The starting design was a 94-residue minibinder that laid its first and third helices against a GAF domain-containing protein. The structures and binding effects described here are model predictions, and experiments might show something different.

Target sequence: MGIYDVDFERGLVVNIAWSGYSAPSQPAFPMTQGLTARAIAGVRTVNAGNVADDSGYMTTFDSTRAEIIVPVLAHGHGDLVIGTLDVESEHLNAFDADAQALLEECARVLEAFWAESRLR

Starting design: DSRKRRRAIARQALRYVGPALRILRQGEILSPEEFRRYVRALIRAIGEPLPFEDPDAQELFEALRGVFAQFFVRRLAERFPDQKDFIEEAYDQQ

A model of the two together, with the target as the first chain:
């Protein structure tokens, strides 16, 4: 799993931190790529219960079967995605509605620190 | 209503975000001794056991804790470069 910044100047999604077997295979990628692009453009969570069905594209780990991407929003700009929480599982349908709702509230708890830490 | 309950659960499980935010907001006006005390309190808060009995929720928040701790340590060290070595060492000794 990992968390990412959205770097609008470079048009990239950039890994900040991760956990799991190995580091992300793409530590930076275009913000127009994959399930992440869908979450950014739609300003909403993307919950892929089976990544083979939804994407046919990029995963962080070969064993990934399900992936949920939760947007982190800029404080005071309700539709600007500044980061993502990207949680993966080797189990199909790993993220039910309750898990998604909890992750979304986690994103809300982090938003102030995330936004303020980017200001210098 | 149920959104308020989920928010309360997330805030309790991630209660160390408050200490991290306090350092971010106040760190420039703290004495070095006060700054270090706040960092130690953050590291302690990160290490506190989760208050859940649900093993699936606990497993999720345990995995998130490690990633968020890395994030806070990196951003705080970047913001307060004079304290970078202390911040990173305090985290590594956990």
């Amino acid at each position: 799993m990992g968390i990412y910044d959205v770097d609008f100047e470079r048009g990239l999604v950039v890994n900040i931190a991760w956990s799991g077997y190995s580091a992300p295979s793409q530590p930076a990628f275009p913000m127009t790529q994959g399930l992440t692009a869908r979450a950014i453009a739609g300003v909403r969570t993307v919950n892929a219960g089976n990544v083979a069905d939804d994407s046919g594209y990029m995963t962080t780990f070969d064993s990934t079967r399900a992936e949920i991407i939760v947007p982190v929003l800029a404080h005071g700009h309700g539709d600007l995605v500044i980061g993502t929480l990207d949680v993966e599982s080797e189990h199909l349908n790993a993220f039910d509605a309750d898990a998604q709702a909890l992750l979304e509230e986690c994103a809300r708890v982090l938003e102030a620190f995330w936004a303020e830490s980017r200001l210098r | 209503d149920s959104r308020k309950r989920r928010r309360a659960i997330a805030r309790q499980a991630l209660r160390y975000v408050g200490p991290a935010l306090r350092i971010l907001r106040q760190g420039e006006i703290l004495s070095p001794e006060e700054f270090r005390r706040y960092v130690r309190a953050l590291i302690r808060a990160i290490g506190e056991p989760l208050p859940f009995e649900d093993p699936d929720a606990q497993e999720l928040f345990e995995a998130l804790r490690g990633v968020f701790a890395q994030f806070f340590v990196r951003r705080l060290a970047e913001r307060f470069p004079d304290q970078k070595d202390f911040i990173e060492e305090a985290y590594d000794q956990q």

The binder's first helix ran along a helix of the target, from target Leu102 past Cys106 and Val109 to Phe113, and ended with a salt bridge from binder Arg25 to target Glu116. The third helix lay between that target helix and the neighboring strands. There binder Leu64, Val67, Phe68, Phe71 and Phe72 covered a nonpolar surface that included target Met1, Ile3, Leu110 and Phe113. Each new design was made from the best one so far, called the template.

The first design carried alanine in place of Ile9, tyrosine in place of both Arg74 and Arg75, and methionine in place of Leu76. Computed binding went down. Tyr75 packed against target Ile16, Trp114 and Ser117 and hydrogen-bonded to the tryptophan, but it could not reproduce the arginine's salt bridge to target Asp5. The other three positions lost their steady contacts, so the cost could not be assigned to one mutation.

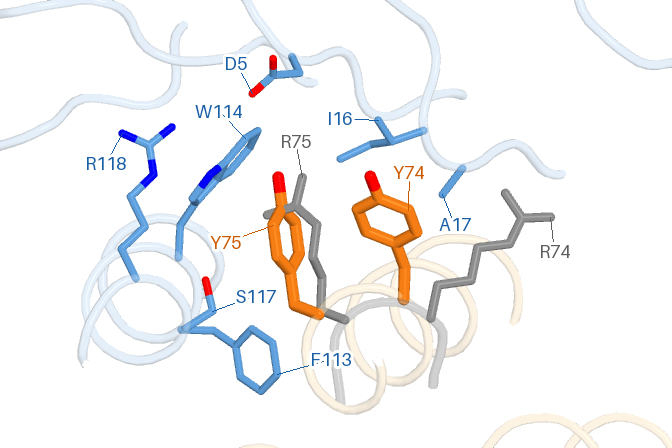
Tyrosines in place of Arg74 and Arg75 near target Asp5, Ile16 and Trp114, with old side chains gray, new ones orange and target residues blue. Dashes in these pictures mark polar contacts in a single prediction; the text counts only contacts that most of the models share.

Aspartate in place of Leu60, with serine in place of Arg79, was disfavored by the calculation. Leu60 had rested on target Leu103, and Arg79 had hydrogen-bonded to the target backbone at Glu116 and Leu119. The binder now sat differently, with Asp60 paired with target Arg120, perhaps because a carboxylate was poorly suited to the leucine's nonpolar site.

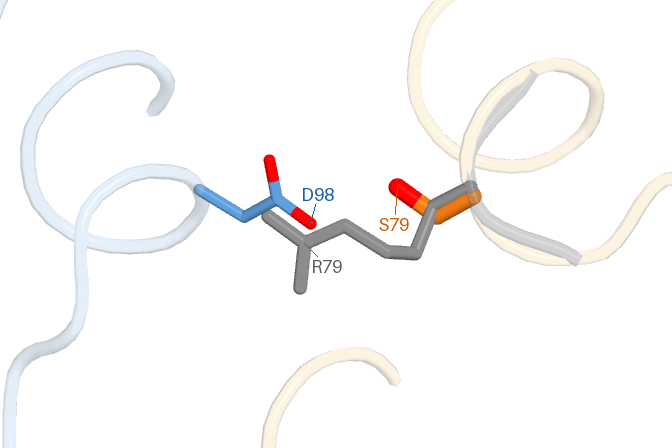
Serine in place of Arg79 near target Asp98, with the old binder laid onto the new pose.

With tyrosine in place of Phe72 and aspartate in place of Glu78, computed binding fell. The contacts did not explain why: either ring lay against target Leu110 and Phe113, and position 78 had no steady partner. One possibility was the cost of burying a hydroxyl among nonpolar groups.

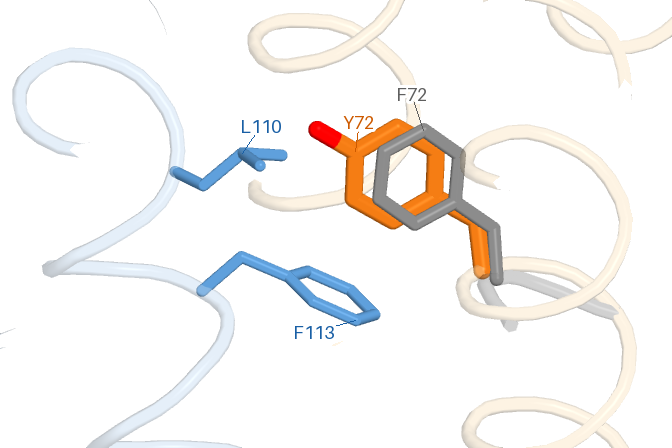
Tyrosine in place of Phe72 beside target Leu110 and Phe113.

Tyrosine in place of Leu14 and glutamine in place of Phe61 sent computed binding sharply down. Tyr14 still reached target Val109, but both positions lost target Cys106, as did binder Ala10. Although binder Phe68 picked up that cysteine, the nonpolar packing around it had probably loosened.

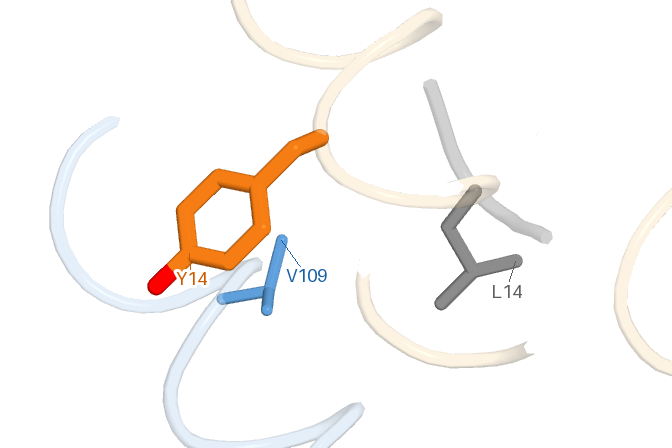
Tyrosine in place of Leu14 beside target Val109, with the old binder laid onto the new pose.

A design with methionine in place of Arg3 and aspartate in place of Val67 was disfavored in the calculation. The valine had nestled among target Met1, Ile3 and the strand from Ala17 to Ser19. The aspartate left that site as the binder took up another orientation, with binder Met3 on target Asp5. The expense of stripping water from a charged group was a plausible cause.

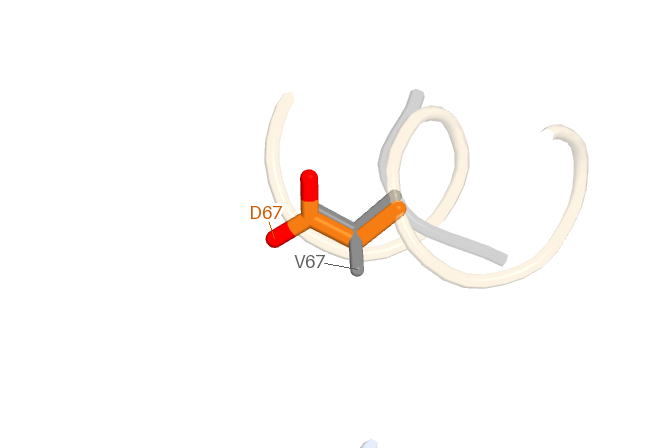
Aspartate in place of Val67, with the old binder laid onto the new pose and no target residue near enough to draw.

Glutamine in place of Arg75, together with histidine in place of Leu76, lowered computed binding greatly. Both original residues had touched target Phe113, and the arginine had also bonded to target Asp5 and Ser117. The new design could not be placed reliably, so its contacts were unknown.

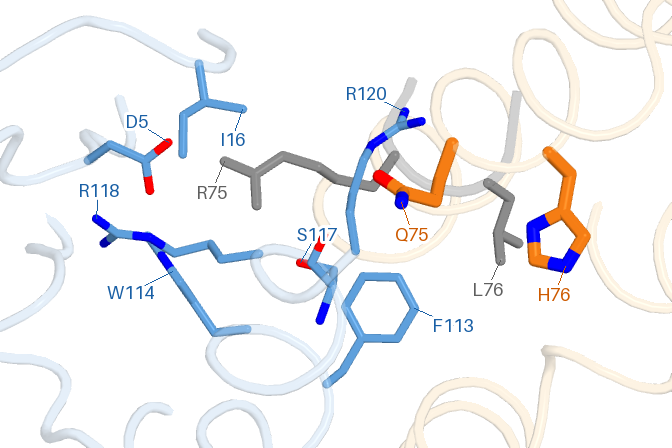
Glutamine and histidine in place of Arg75 and Leu76, overlaid on the template's pose near target Asp5, Phe113 and Ser117.

The next design had alanine in place of both Arg7 and Phe68, valine in place of Leu76 and tyrosine in place of Glu78. Its computed binding went down. Phe68 had reached target Ile3, Leu85 and Leu110, whereas alanine only grazed that site and presumably left a gap. Packing between position 7 and target Glu105 also faded, while Val76 stayed on target Phe113.

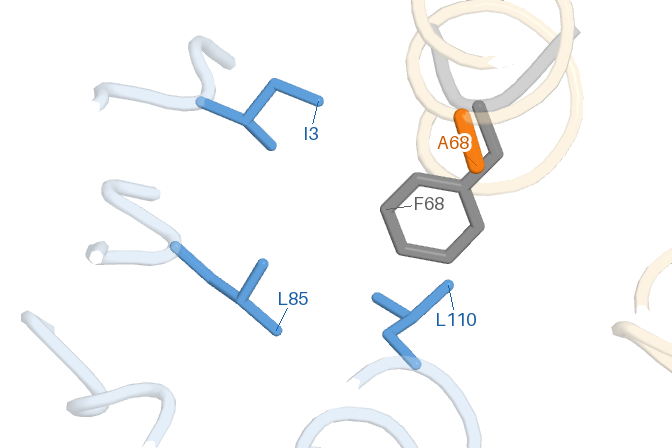
Alanine in place of Phe68 near target Ile3, Leu85 and Leu110.

Tyrosine in place of both Leu24 and Ala63, glutamate in place of Phe68 and serine in place of Glu78 were strongly disfavored by the calculation. No dependable arrangement of the complex emerged. A charge at the hydrophobic site of Phe68 was a likely contributor, though the design also gave up the leucine that had covered target Phe113, Glu116 and Ser117.

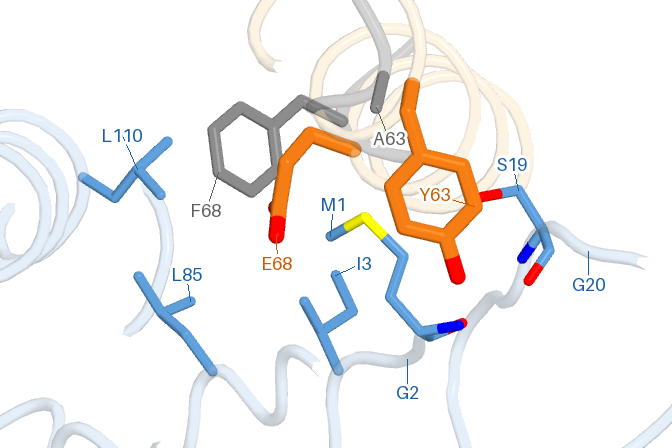
Glutamate in place of Phe68 and tyrosine in place of Ala63, overlaid on the template's pose near target Ile3, Ser19 and Leu110.

Serine in place of Ala10, alanine in place of Val67, methionine in place of Gln70 and glutamine in place of Arg75 brought computed binding down. Ala67 kept part of the valine's packing, but Ser10 lost target Cys106. Met70 lacked the hydrogen bond to the backbone of target Trp18, and Gln75 lacked the bonds to target Asp5 and Ser117. These polar losses may have added up.

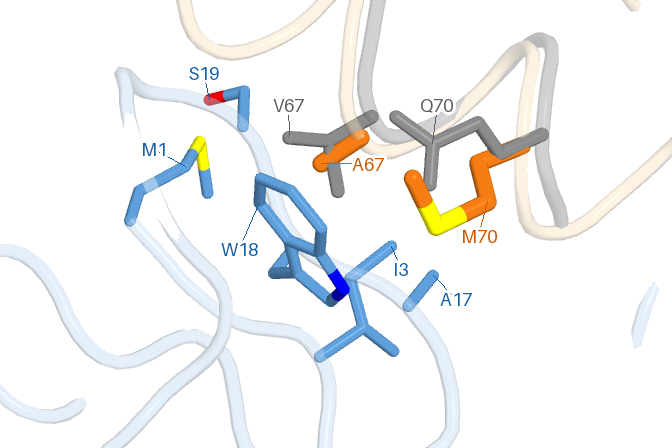
Alanine in place of Val67 and methionine in place of Gln70 beside target Ile3, Ala17 and Trp18.

Another design combined methionine in place of Ala10, tyrosine in place of Val67, glutamine in place of Phe68 and glutamate in place of Leu76. Computed binding dropped steeply, and the binder's position was uncertain. All four original side chains had made nonpolar contacts, so added bulk at the first two sites or polarity at the others could have been responsible.

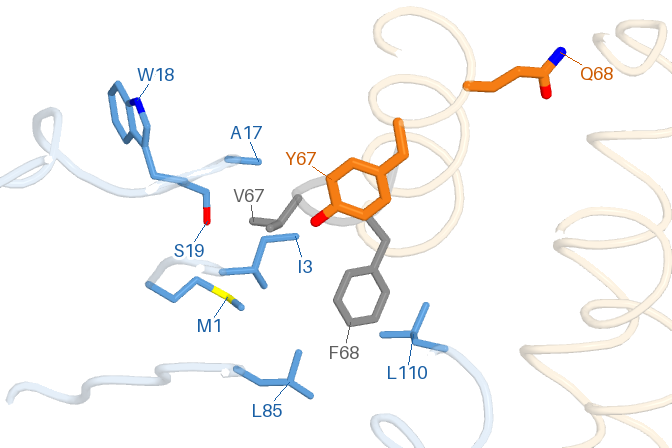
Tyrosine and glutamine in place of Val67 and Phe68, overlaid on the template's pose near target Ile3, Trp18 and Leu110.

Tryptophan in place of Phe72, paired with asparagine in place of Glu78, was heavily disfavored by the calculation. The binder shifted, and Trp72 met target Leu102 instead of Leu110 and Phe113. Since position 78 had no steady contact before or after, the likelier explanation was that the larger indole did not fit the phenylalanine's space.

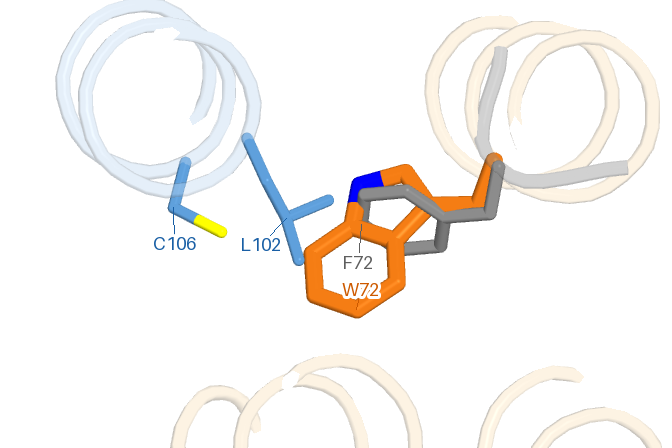
Tryptophan in place of Phe72 near target Leu102 and Cys106, with the old binder laid onto the new pose.

With asparagine in place of Ala10, glutamate in place of Leu14, glutamine in place of Ala20 and phenylalanine in place of Leu64, computed binding went far down. Phe64 found new partners in target Leu85, Cys106 and Leu110. However, Asn10 lost that cysteine, Glu14 made no lasting contact and Gln20 only brushed target Phe113. The first helix seemed to have surrendered too much of its nonpolar face.

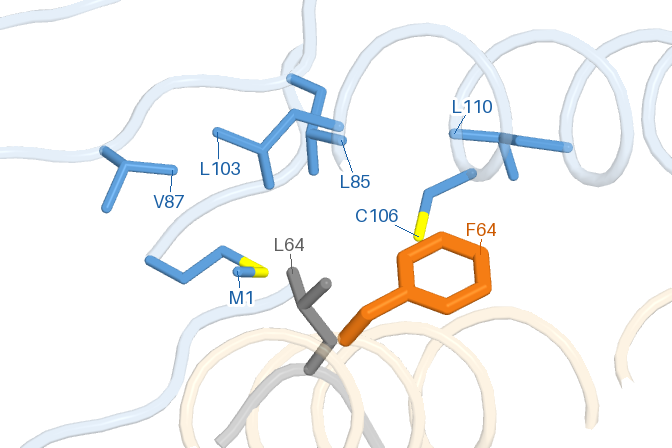
Phenylalanine in place of Leu64 among target Met1, Leu85, Cys106 and Leu110.

Isoleucine in place of both Arg6 and Phe71, valine in place of Leu14 and methionine in place of Arg74 produced a large fall in computed binding. Ile71 retained much of the ring's packing but no longer reached target Trp114. Met74 leaned on target Ile16 without the arginine's hydrogen bond to its backbone, and Val14 lost target Cys106. Hydrophobic character alone was apparently no substitute for reach and hydrogen bonding.

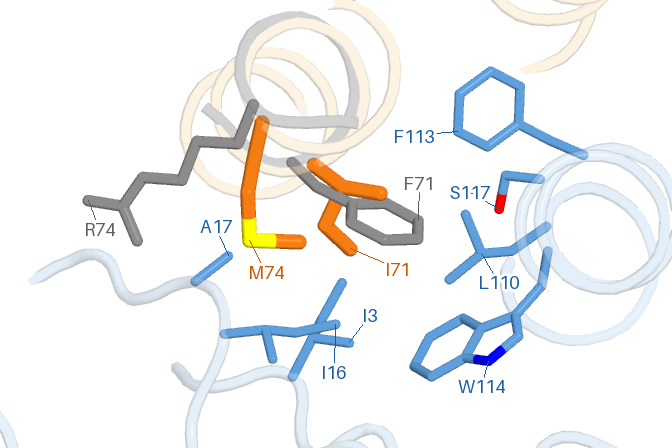
Isoleucine in place of Phe71 and methionine in place of Arg74 near target Ile16, Phe113 and Trp114.

Threonine in place of Arg7 and methionine in place of Leu76 were strongly disfavored in the calculation. Thr7 lost the contact with target Glu105, and Met76 scarcely met target Phe113. Binder Arg6 and Phe61 also came away from target Leu102 and Cys106, respectively. Other contacts formed, so the size of the effect was only partly explained.

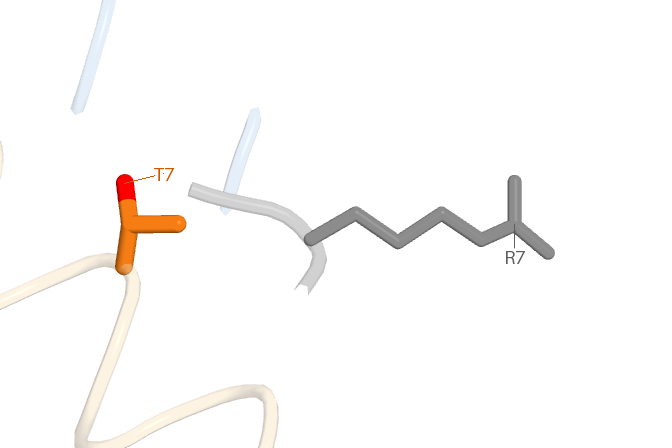
Threonine in place of Arg7, with the old binder laid onto the new pose and no target residue within drawing range.

With methionine in place of Asp1 and alanine in place of Val67, computed binding went up. Ala67 still touched target Met1, Ile3 and Trp18, and binder Ala63 gained a backbone hydrogen bond to target Ser19, as though the smaller side chain let the helix settle closer. The binder's new methionine only skimmed target Asp98 and Leu102, but it removed a negative charge near that aspartate. Neither mutation was tested alone, and both passed into the new template.

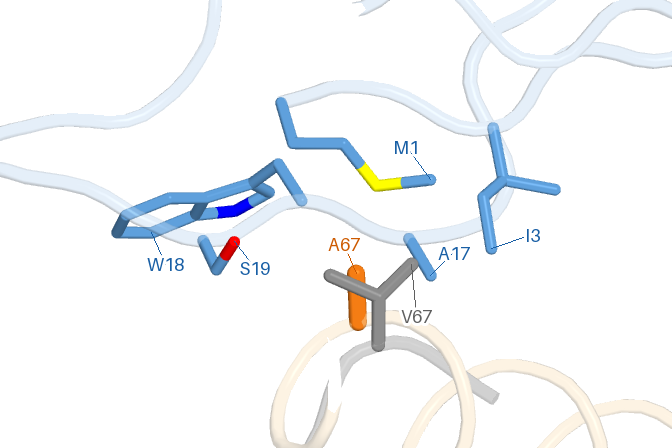
Alanine in place of Val67 beside target Met1, Ile3, Trp18 and Ser19.

On this template, tyrosine in place of Leu24 and arginine in place of Gln70 drove computed binding far down. Arg70 hydrogen-bonded to the target backbone at Gly20 as well as Trp18. Tyr24, however, lost target Glu116, binder Arg6 switched its salt bridge from target Asp98 to Asp96, and binder Arg7 stopped packing against target Glu105. The bulkier ring may have displaced the first helix.

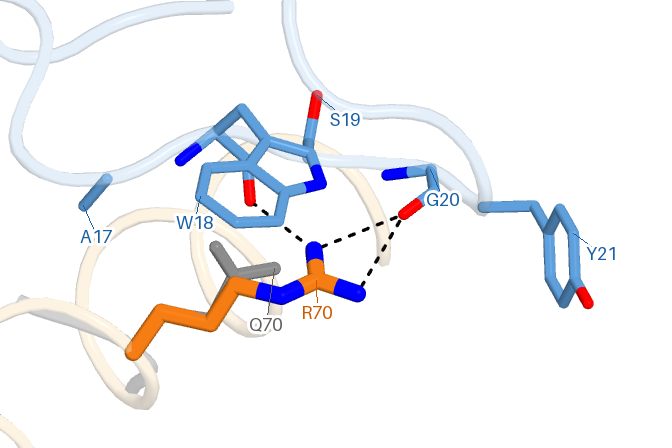
Arginine in place of Gln70 beside target Ala17, Trp18 and Gly20.

Histidine in place of Arg7, phenylalanine in place of Leu14, leucine in place of Phe68 and isoleucine in place of Phe71 were disfavored by a wide margin in the calculation. The complex had no trustworthy geometry. In the template, Arg7 had formed a salt bridge with target Glu105, and Phe68 and Phe71 had together spanned target Ile3, Leu110, Phe113 and Trp114. Removing both rings probably undermined the central packing.

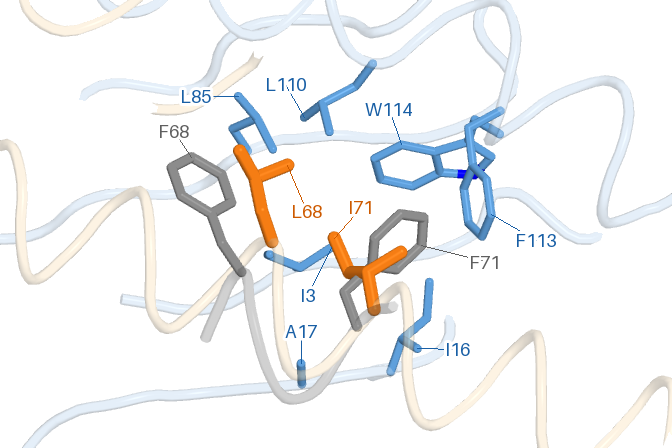
Leucine in place of Phe68 and isoleucine in place of Phe71, overlaid on the template's pose near target Ile3, Leu110 and Trp114.

Valine in place of Ala10, leucine in place of Ala13, and arginine in place of both Leu14 and Gln70 were favored by the calculation. Val10 kept target Glu105 but lost Cys106, and Arg14 gave up nearly all the leucine's packing. Leu13 now reached target Cys106 from a position that had made no steady contact, and may have compensated for both. Arg70 preserved the hydrogen bond to the backbone of target Trp18, while binder Leu64, Phe68 and Phe71 gained contacts along the target helix. All four mutations were kept, their separate contributions unresolved.

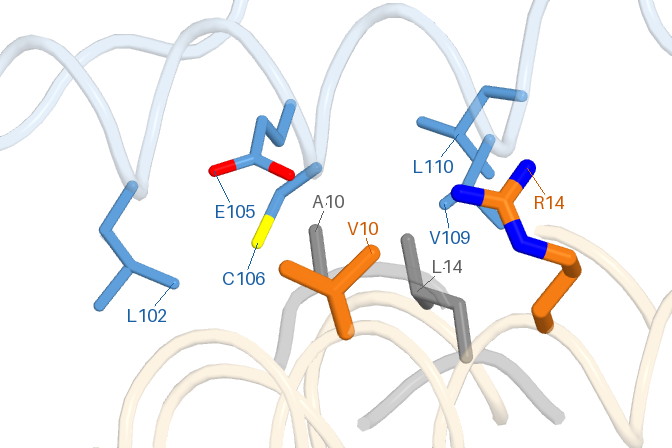
Valine in place of Ala10 and arginine in place of Leu14 near target Glu105, Cys106 and Val109.

This design was the best overall, with computed binding above that of the start. It differed from the starting binder in carrying Met1, Val10, Leu13, Arg14, Ala67 and Arg70.

Final design: MSRKRRRAIVRQLRRYVGPALRILRQGEILSPEEFRRYVRALIRAIGEPLPFEDPDAQELFEALRGAFARFFVRRLAERFPDQKDFIEEAYDQQ

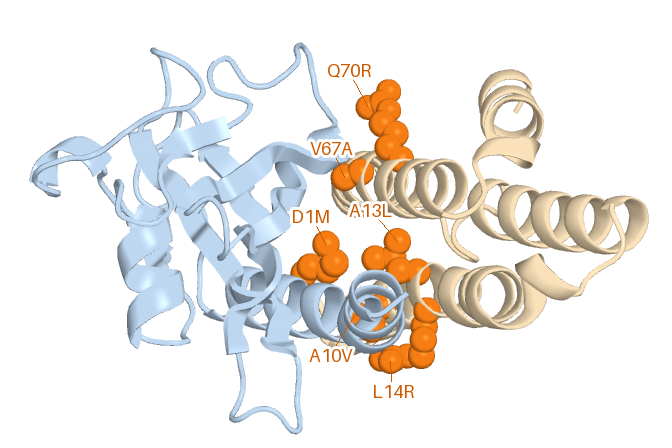
The final complex, with the target pale blue, the binder pale orange and side chains that differ from the start as orange spheres.

Against this target, the predictions favored an aromatic center: binder Phe68, Phe71 and Phe72 over target Ile3, Leu110, Phe113 and Trp114, with binder Leu24 and Leu76 also closing around target Phe113. Every design that altered one of these five was disfavored, although each also carried other mutations. The favored designs had a small nonpolar residue at binder position 67, against the target strands, and a first-helix leucine on target Cys106, supplied from either position 13 or position 14.

Around this center, the predictions favored retaining binder Arg75 opposite target Asp5 and hydrogen-bond donors at binder positions 70 and 74 facing the strand backbone. The best design also paired its Arg6 and Arg25 with target Asp98 and Glu116. The changes to avoid, as far as grouped mutations could show, were acidic residues at binder positions 60, 67 and 68, smaller side chains at 68 and 71, and larger or more polar ones at 24 and 72.